Biochemist: What stands out at this site is a tyrosine in one of the target's loops, with much of the binder gathered around it. The target is a YdhG-like domain-containing protein from bacteria, and the binder is a 63-residue minibinder. These are the two starting sequences.
Target: MKTYETVDEYIADHSGIQQIKLREMRALLCAAAPDALEKINYGIPTLDLKGNLVHFAAAQKHIGFYPGPSGIESFPEECAKYLGGKGTLRFSLTEELPKSLIEKIVRLRVEQNLNKVTKQKKQTK
Starting binder: SKQEEYMREADKLVEKLAKLKGAKLDEEIEKYAKMFAKDRDLSEEERQMIYTYLEFKLDELEQ

Backbone model:
């Protein structure tokens, strides 16, 4: 089982179109969630903003994006052609990333994480 | 590490889940993540991470 300490190390261990797409995905996610921190969690590149926000990784023929079911279910028509599972979108290495869709999902996930903290703060005595 | 231990244990669930497809797979991934976390008294955040790990590993097998 290969593990990485940083997202930089993860991306550096890939080559060719996979590495190019990983860099593009990383840049897009970080731009959409500028307050998030990068980490490796369970071997997966992860953005963290008040908890796990979104994850991404390279597979053999696609980039996997893992915002979770709550991130995907809000955009069912736009997500349908990329759907890998309830919490997974797959982006072919031979196609452009759907930047607008990814940004929408990340912004929703940011709001969900921030609202969870706000609700917890409001409910505490 | 504890996380590496959990990854090795979750990989055994991936082997079982890999035999399933479609809506049944989606349901079983959630069920397995819940059981995994409950058996180990993991937080809700860790349960969600186990769910993501299972999806990631299954997605890795899709070629």
């Amino acid at each position: 089982m290969k593990t990485y300490e940083t997202v930089d190390e993860y991306i550096a261990d890939h080559s060719g179109i996979q590495q190019i797409k990983l860099r593009e995905m990383r840049a897009l996610l970080c731009a959409a969630a500028p307050d998030a921190l990068e980490k490796i969690n369970y071997g997966i590149p992860t953005l963290d903003l008040k908890g796990n926000l979104v994850h991404f990784a390279a597979a053999q023929k696609h980039i996997g994006f893992y915002p979770g079911p709550s991130g995907i279910e809000s955009f069912p028509e736009e997500c349908a052609k990329y759907l890998g599972g309830k919490g997974t979108l797959r982006f072919s290495l031979t196609e452009e990333l759907p930047k607008s869709l990814i940004e929408k999902i990340v912004r929703l996930r940011v709001e969900q994480n921030l609202n969870k903290v706000t609700k917890q703060k409001k409910q505490t005595k | 590490s504890k996380q590496e231990e959990y990854m090795r244990e979750a990989d055994k669930l991936v082997e079982k889940l890999a035999k399933l497809k479609g809506a049944k797979l989606d349901e079983e991934i959630e069920k397995y993540a819940k059981m995994f976390a409950k058996d180990r008294d993991l937080s809700e955040e860790e349960r969600q991470m186990i769910y993501t790990y299972l999806e990631f590993k299954l997605d890795e097998l899709e070629q």

Structural biologist: That tyrosine is the target's Tyr42. The binder's helix 1 brings Gln3, Tyr6 and Met7 to it, and helix 3 brings Met49, Ile50 and Tyr53. Further along helix 3, the binder's Asp59 reaches the target's His62, Tyr66 and Arg90. The structures are computer models, and the verdicts come from predicted interface scores, not measured affinities. Each round changes the running best, and a change is carried forward only if the prediction improves.

Biochemist: Start with E4I. Glu4 is on the binder's helix 1 and only grazes the target's Thr3. What does isoleucine do there?

Structural biologist: The variant is predicted to bind better, so Ile4 is carried forward. The new side chain lightly touches the target's Met1 and Thr3. Swapping a charge for a greasy side chain may suit Met1, but contacts this slight don't really explain the gain.

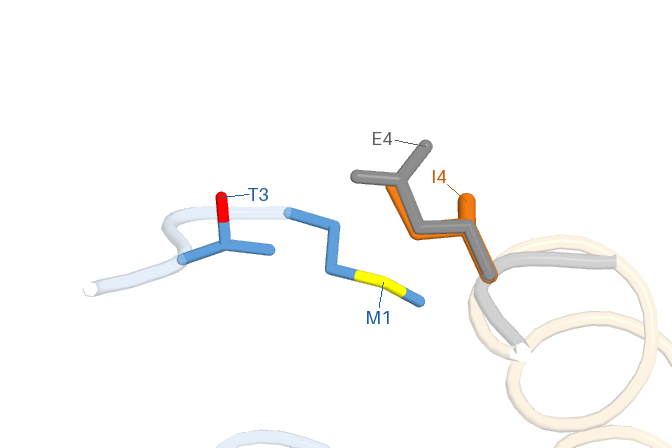
Close-up of E4I, with the old side chain in gray, the new one in orange and the target's Met1 and Thr3 in blue. These views use one predicted model apiece and draw its polar contacts as dashes; the discussion ignores those that don't recur across predictions.

Biochemist: Next, E62Q. Glu62 sits in the loop after helix 3, lying against the target's Arg90 and forming a salt bridge with it. Glutamine has a similar size but no charge.

Structural biologist: This substitution is predicted to be neutral, and the running best keeps Glu62. Gln62 still rests against Arg90, without the salt bridge. Perhaps the charge is partly spare here, since the binder's Asp59 also pairs with Arg90.

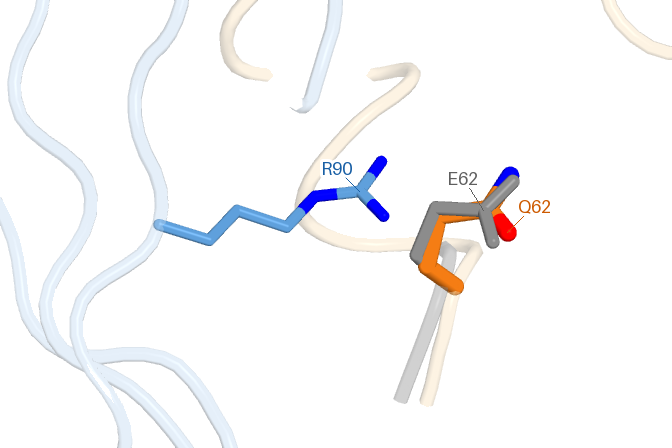
Close-up of E62Q beside the target's Arg90.

Biochemist: Then take Asp59 itself, with D59E. Near the end of helix 3, it hydrogen-bonds to the target's His62 and Tyr66, forms a salt bridge with Arg90, and lies against those three and Thr88. Glutamate keeps the charge and is one carbon longer.

Structural biologist: Predicted binding is far weaker, so Asp59 stays. Glu59 keeps both hydrogen bonds and the salt bridge but loses the close packing. Elsewhere, the binder's Asp26 and Tyr51 come away from the target's Lys86 and Pro69. The extra length probably fits this spot poorly.

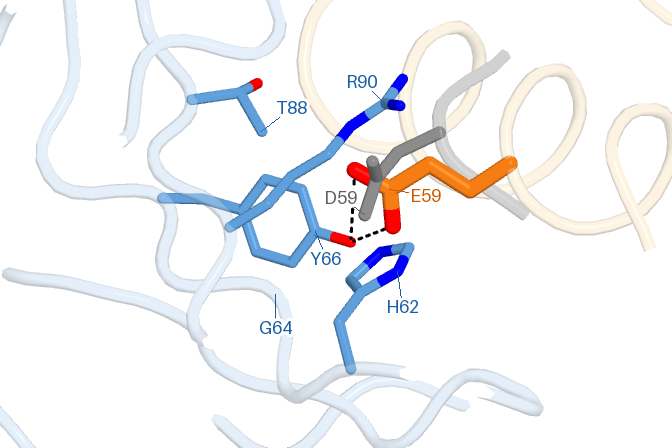
Close-up of D59E with the target's His62, Gly64, Tyr66, Thr88 and Arg90.

Biochemist: The following round pairs Q48K with D59G. Gln48, on helix 3, just brushes the target's Lys116, and Asp59 has the contacts we've covered.

Structural biologist: The pair is predicted to bind far worse and is dropped. Neither new residue has a contact the model places with confidence. Glycine has no side chain to replace aspartate's bonds, which likely matters, but the two changes aren't tested separately.

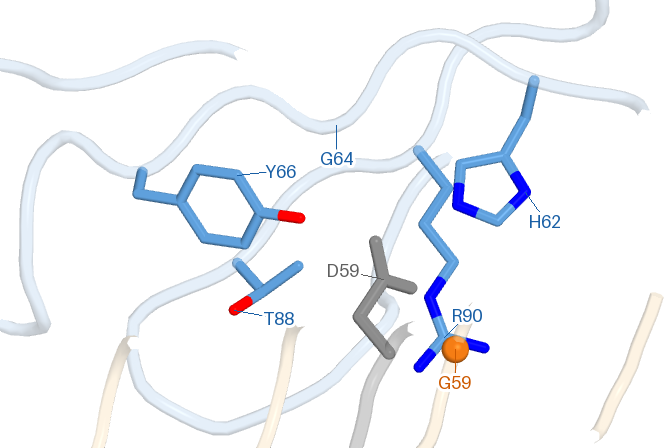
Close-up of D59G with the target's His62, Gly64, Tyr66, Thr88 and Arg90.

Biochemist: Back to the target's tyrosine, with Y53D. The binder's Tyr53, on helix 3, lies against Tyr42. Aspartate is smaller and charged.

Structural biologist: It is predicted to be strongly deleterious, and Tyr53 remains. Asp53 shows no dependable contact with the target. The likely reason is the loss of an aromatic surface that rested on Tyr42.

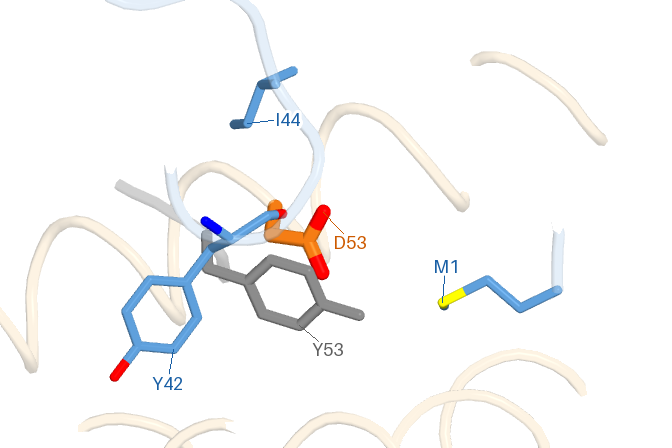
Close-up of Y53D with the target's Met1, Tyr42 and Ile44.

Biochemist: What about D59K, which reverses the charge at the position that bonds to His62 and Tyr66 and pairs with Arg90?

Structural biologist: The variant is predicted to bind far worse, and the running best is unchanged. Lys59 merely skims the target's Gly84 and Arg90, and the whole binder shifts in the model. Lysine and Arg90 are both positive, so repulsion probably replaces the old attraction.

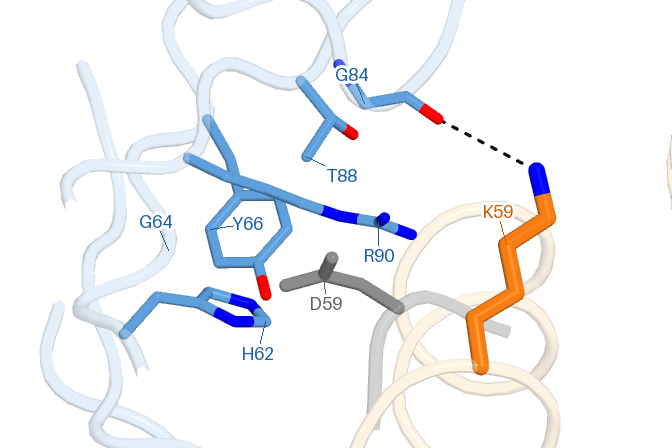
Close-up of D59K with the target's His62, Gly64, Tyr66, Gly84, Thr88 and Arg90.

Biochemist: Now T52I, in the middle of helix 3. Thr52 rests against the target's His55, and isoleucine is larger and greasier.

Structural biologist: Predicted binding is weaker, so Thr52 stays. Ile52 actually touches more, meeting both His55 and Tyr66. Meanwhile Asp26 and Tyr51 lose their places against Lys86 and Pro69. The local contacts don't explain the drop; the bulkier side chain may disturb its surroundings.

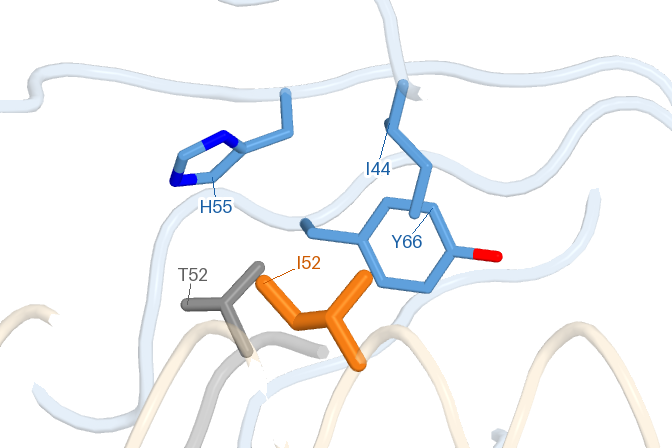
Close-up of T52I with the target's Ile44, His55 and Tyr66.

Biochemist: Another double change: Q48Y with E55P. Gln48 brushes Lys116. Glu55, also on helix 3, lies against the target's Gly87, hydrogen-bonds to its backbone, and bonds to Thr88 as well.

Structural biologist: Together they are predicted to be strongly deleterious, and neither is kept. Tyr48 gains packing against His55, but Pro55 only grazes Thr88, and the binder shifts. Proline tends to disrupt a helix and can't replace glutamate's hydrogen bonds, so it is the likelier culprit, though the pair doesn't prove it.

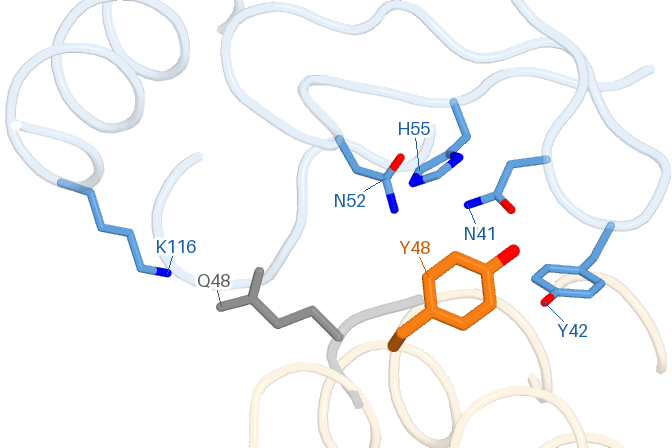
Close-up of Q48Y with the target's Asn41, Tyr42, Asn52, His55 and Lys116.

Biochemist: I50R returns to Tyr42. Ile50, on helix 3, lies against that ring, and arginine could both stack there and hydrogen-bond.

Structural biologist: It does both in the model, yet it is predicted to bind far worse, so Ile50 stays. Asp26 and Tyr51 again lose their contacts with the target. A plausible reason is the cost of placing a charge where a greasy side chain sat, which one new hydrogen bond doesn't repay.

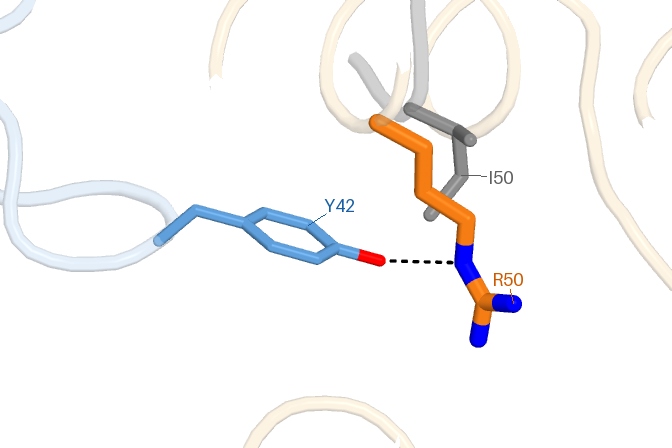
Close-up of I50R beside the target's Tyr42.

Biochemist: Then D59E comes back, this time with E62V. Asp59 and Glu62 both pair with Arg90 in the running best.

Structural biologist: The double variant is predicted to bind worse, and both original residues stay. Glu59 keeps its bond to His62 and its salt bridge with Arg90 but loses the bond to Tyr66, while Val62 holds no steady contact. The drop is smaller than for D59E alone, but that doesn't show that valine is good on its own. Valine can't offer Arg90 a charge or a hydrogen bond.

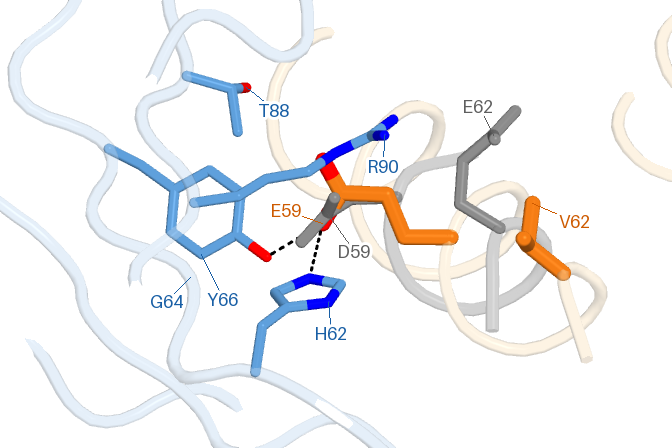
Close-up of D59E and E62V with the target's His62, Gly64, Tyr66, Thr88 and Arg90.

Biochemist: On helix 1, M7R. Met7 lies against the target's Met1 and Tyr42, and arginine brings length and a positive charge.

Structural biologist: Predicted binding is stronger, and Arg7 joins Ile4 in the running best. It still lies against Met1 and Tyr42, and now hydrogen-bonds to the backbones of Lys2 and Tyr42. Keeping the packing while adding those bonds is the likely benefit.

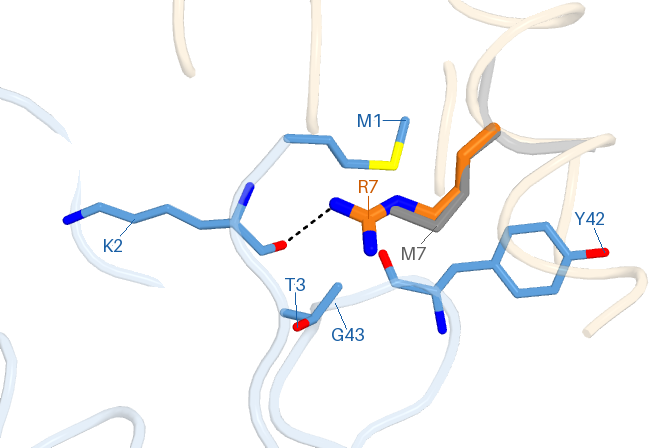
Close-up of M7R with the target's Met1, Lys2, Thr3, Tyr42 and Gly43.

Biochemist: Next, E45K with Y51Q, both on helix 3. Glu45 hydrogen-bonds to the backbone of the target's Asn52 but sits near Asp48, another negative charge. Tyr51 lies against Pro69.

Structural biologist: The pair is predicted to bind worse, so both revert. Lys45 grazes the target's Lys50, a like charge, and Gln51 only skims Pro69. The lost hydrogen bond and the lost aromatic packing could each contribute, and this round can't separate them.

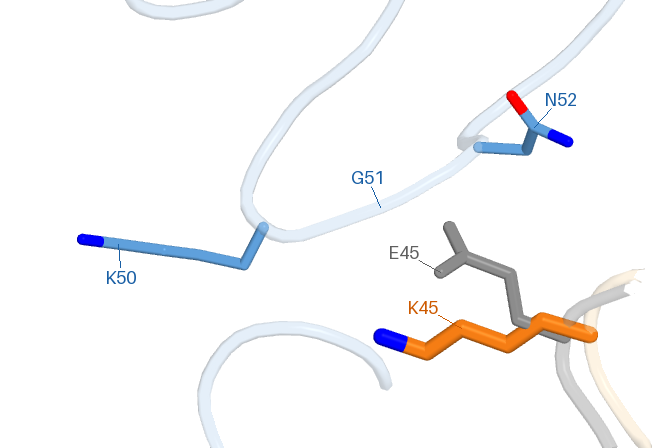
Close-up of E45K with the target's Lys50, Gly51 and Asn52.

Biochemist: Loop position 62 once more, with E62N. Glu62 lies against Arg90 and pairs with it. Asparagine is neutral, like glutamine, but shorter.

Structural biologist: It is predicted to be deleterious, and Glu62 stays. Asn62 scarcely meets Arg90, though Gln63 now rests against the target's Gln60. Beside the neutral result for glutamine, this suggests that reach matters more here than charge.

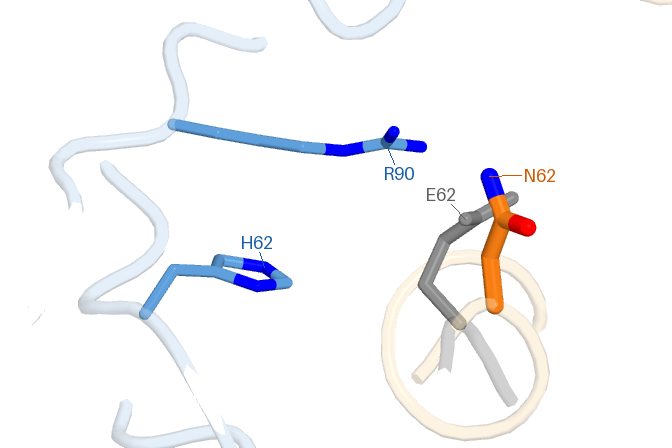
Close-up of E62N with the target's His62 and Arg90.

Biochemist: The next round joins Y6H on helix 1 with E45D on helix 3. Tyr6 lies against Tyr42, and Glu45 bonds to the backbone of Asn52 with Asp48 nearby.

Structural biologist: Together they are predicted to bind better, and both are carried forward. His6 keeps its place against Tyr42 and adds a hydrogen bond to it. Asp45 lies against Gly51 and Asn52 and bonds to both the backbone and the side chain of Asn52. Richer polar contact probably helps, but the share of each change is unknown.

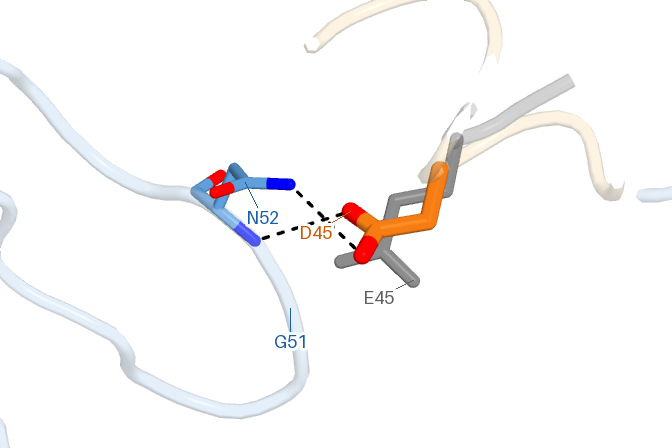
Close-up of E45D with the target's Gly51 and Asn52.

Biochemist: Q3F, near the start of helix 1. Gln3 hydrogen-bonds to the target's Asn41 and to the backbone of Tyr42, and lies against Tyr42. Phenylalanine offers a ring instead.

Structural biologist: Predicted binding is far weaker, so Gln3 stays. Phe3 still rests on Tyr42, but its side chain can't form hydrogen bonds. Arg7 also loses its bond to Lys2 and its packing on Tyr42. The lost polar contacts are the likely reason.

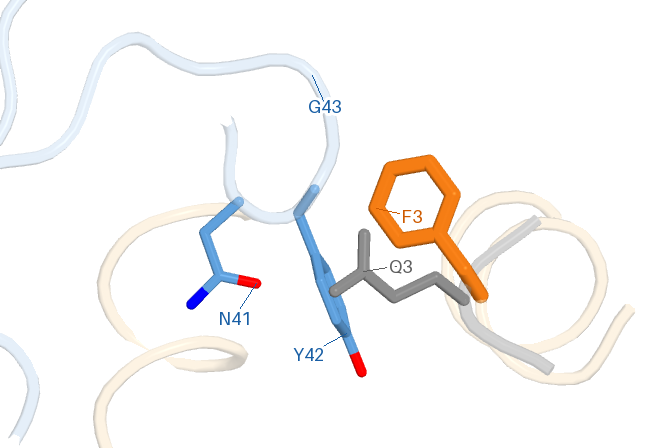
Close-up of Q3F with the target's Asn41, Tyr42 and Gly43.

Biochemist: And M49V, on helix 3? Met49 lies against the target's Asn41, Tyr42, Asn52 and His55.

Structural biologist: The variant is predicted to bind far worse, and Met49 is retained. Val49 still meets Asn41 and Tyr42 but not Asn52 or His55. Valine is shorter, so it probably leaves that side of the contact unfilled.

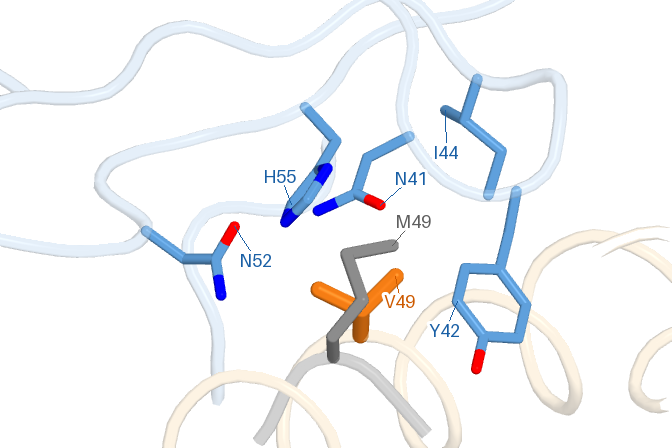
Close-up of M49V with the target's Asn41, Tyr42, Ile44, Asn52 and His55.

Biochemist: Where does that leave the design?

Structural biologist: The overall best carries E4I, M7R, Y6H and E45D. It is predicted to bind far better than the start, with a confidently modelled interface, though whether it really binds is unknown.
Final binder: SKQIEHRREADKLVEKLAKLKGAKLDEEIEKYAKMFAKDRDLSEDERQMIYTYLEFKLDELEQ

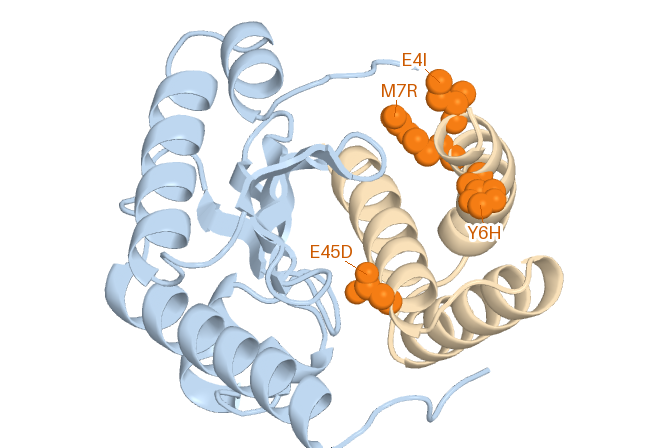
The whole final complex, with the target in pale blue, the binder in pale orange and the side chains that differ from the start as orange spheres.

Biochemist: So what does this target want from a binder?

Structural biologist: Around Tyr42, the predictions favor a mix of side chains. Positions 50 and 53 want isoleucine and tyrosine; a charge at either is costly. Position 49 wants methionine's length. Gln3 earns its place through hydrogen bonds that a plain ring can't make. At position 7, arginine works because it packs and also bonds to the backbone.

Near Arg90, keep aspartate at position 59. Glutamate does worse, alone or paired, and lysine does far worse; glycine also fails, though only tested alongside Q48K. At position 62, glutamate or glutamine serves, while asparagine is too short.

Beside Asn52, aspartate at position 45 looks promising, but it arrives together with His6. Keep threonine at position 52, since isoleucine adds contact and still loses. Leave Glu55 in place too, with the caution that proline there was tried only with Q48Y. The broad lesson is that an added contact is no guarantee: the predictions favor side chains that match both the shape and the polarity of their spot.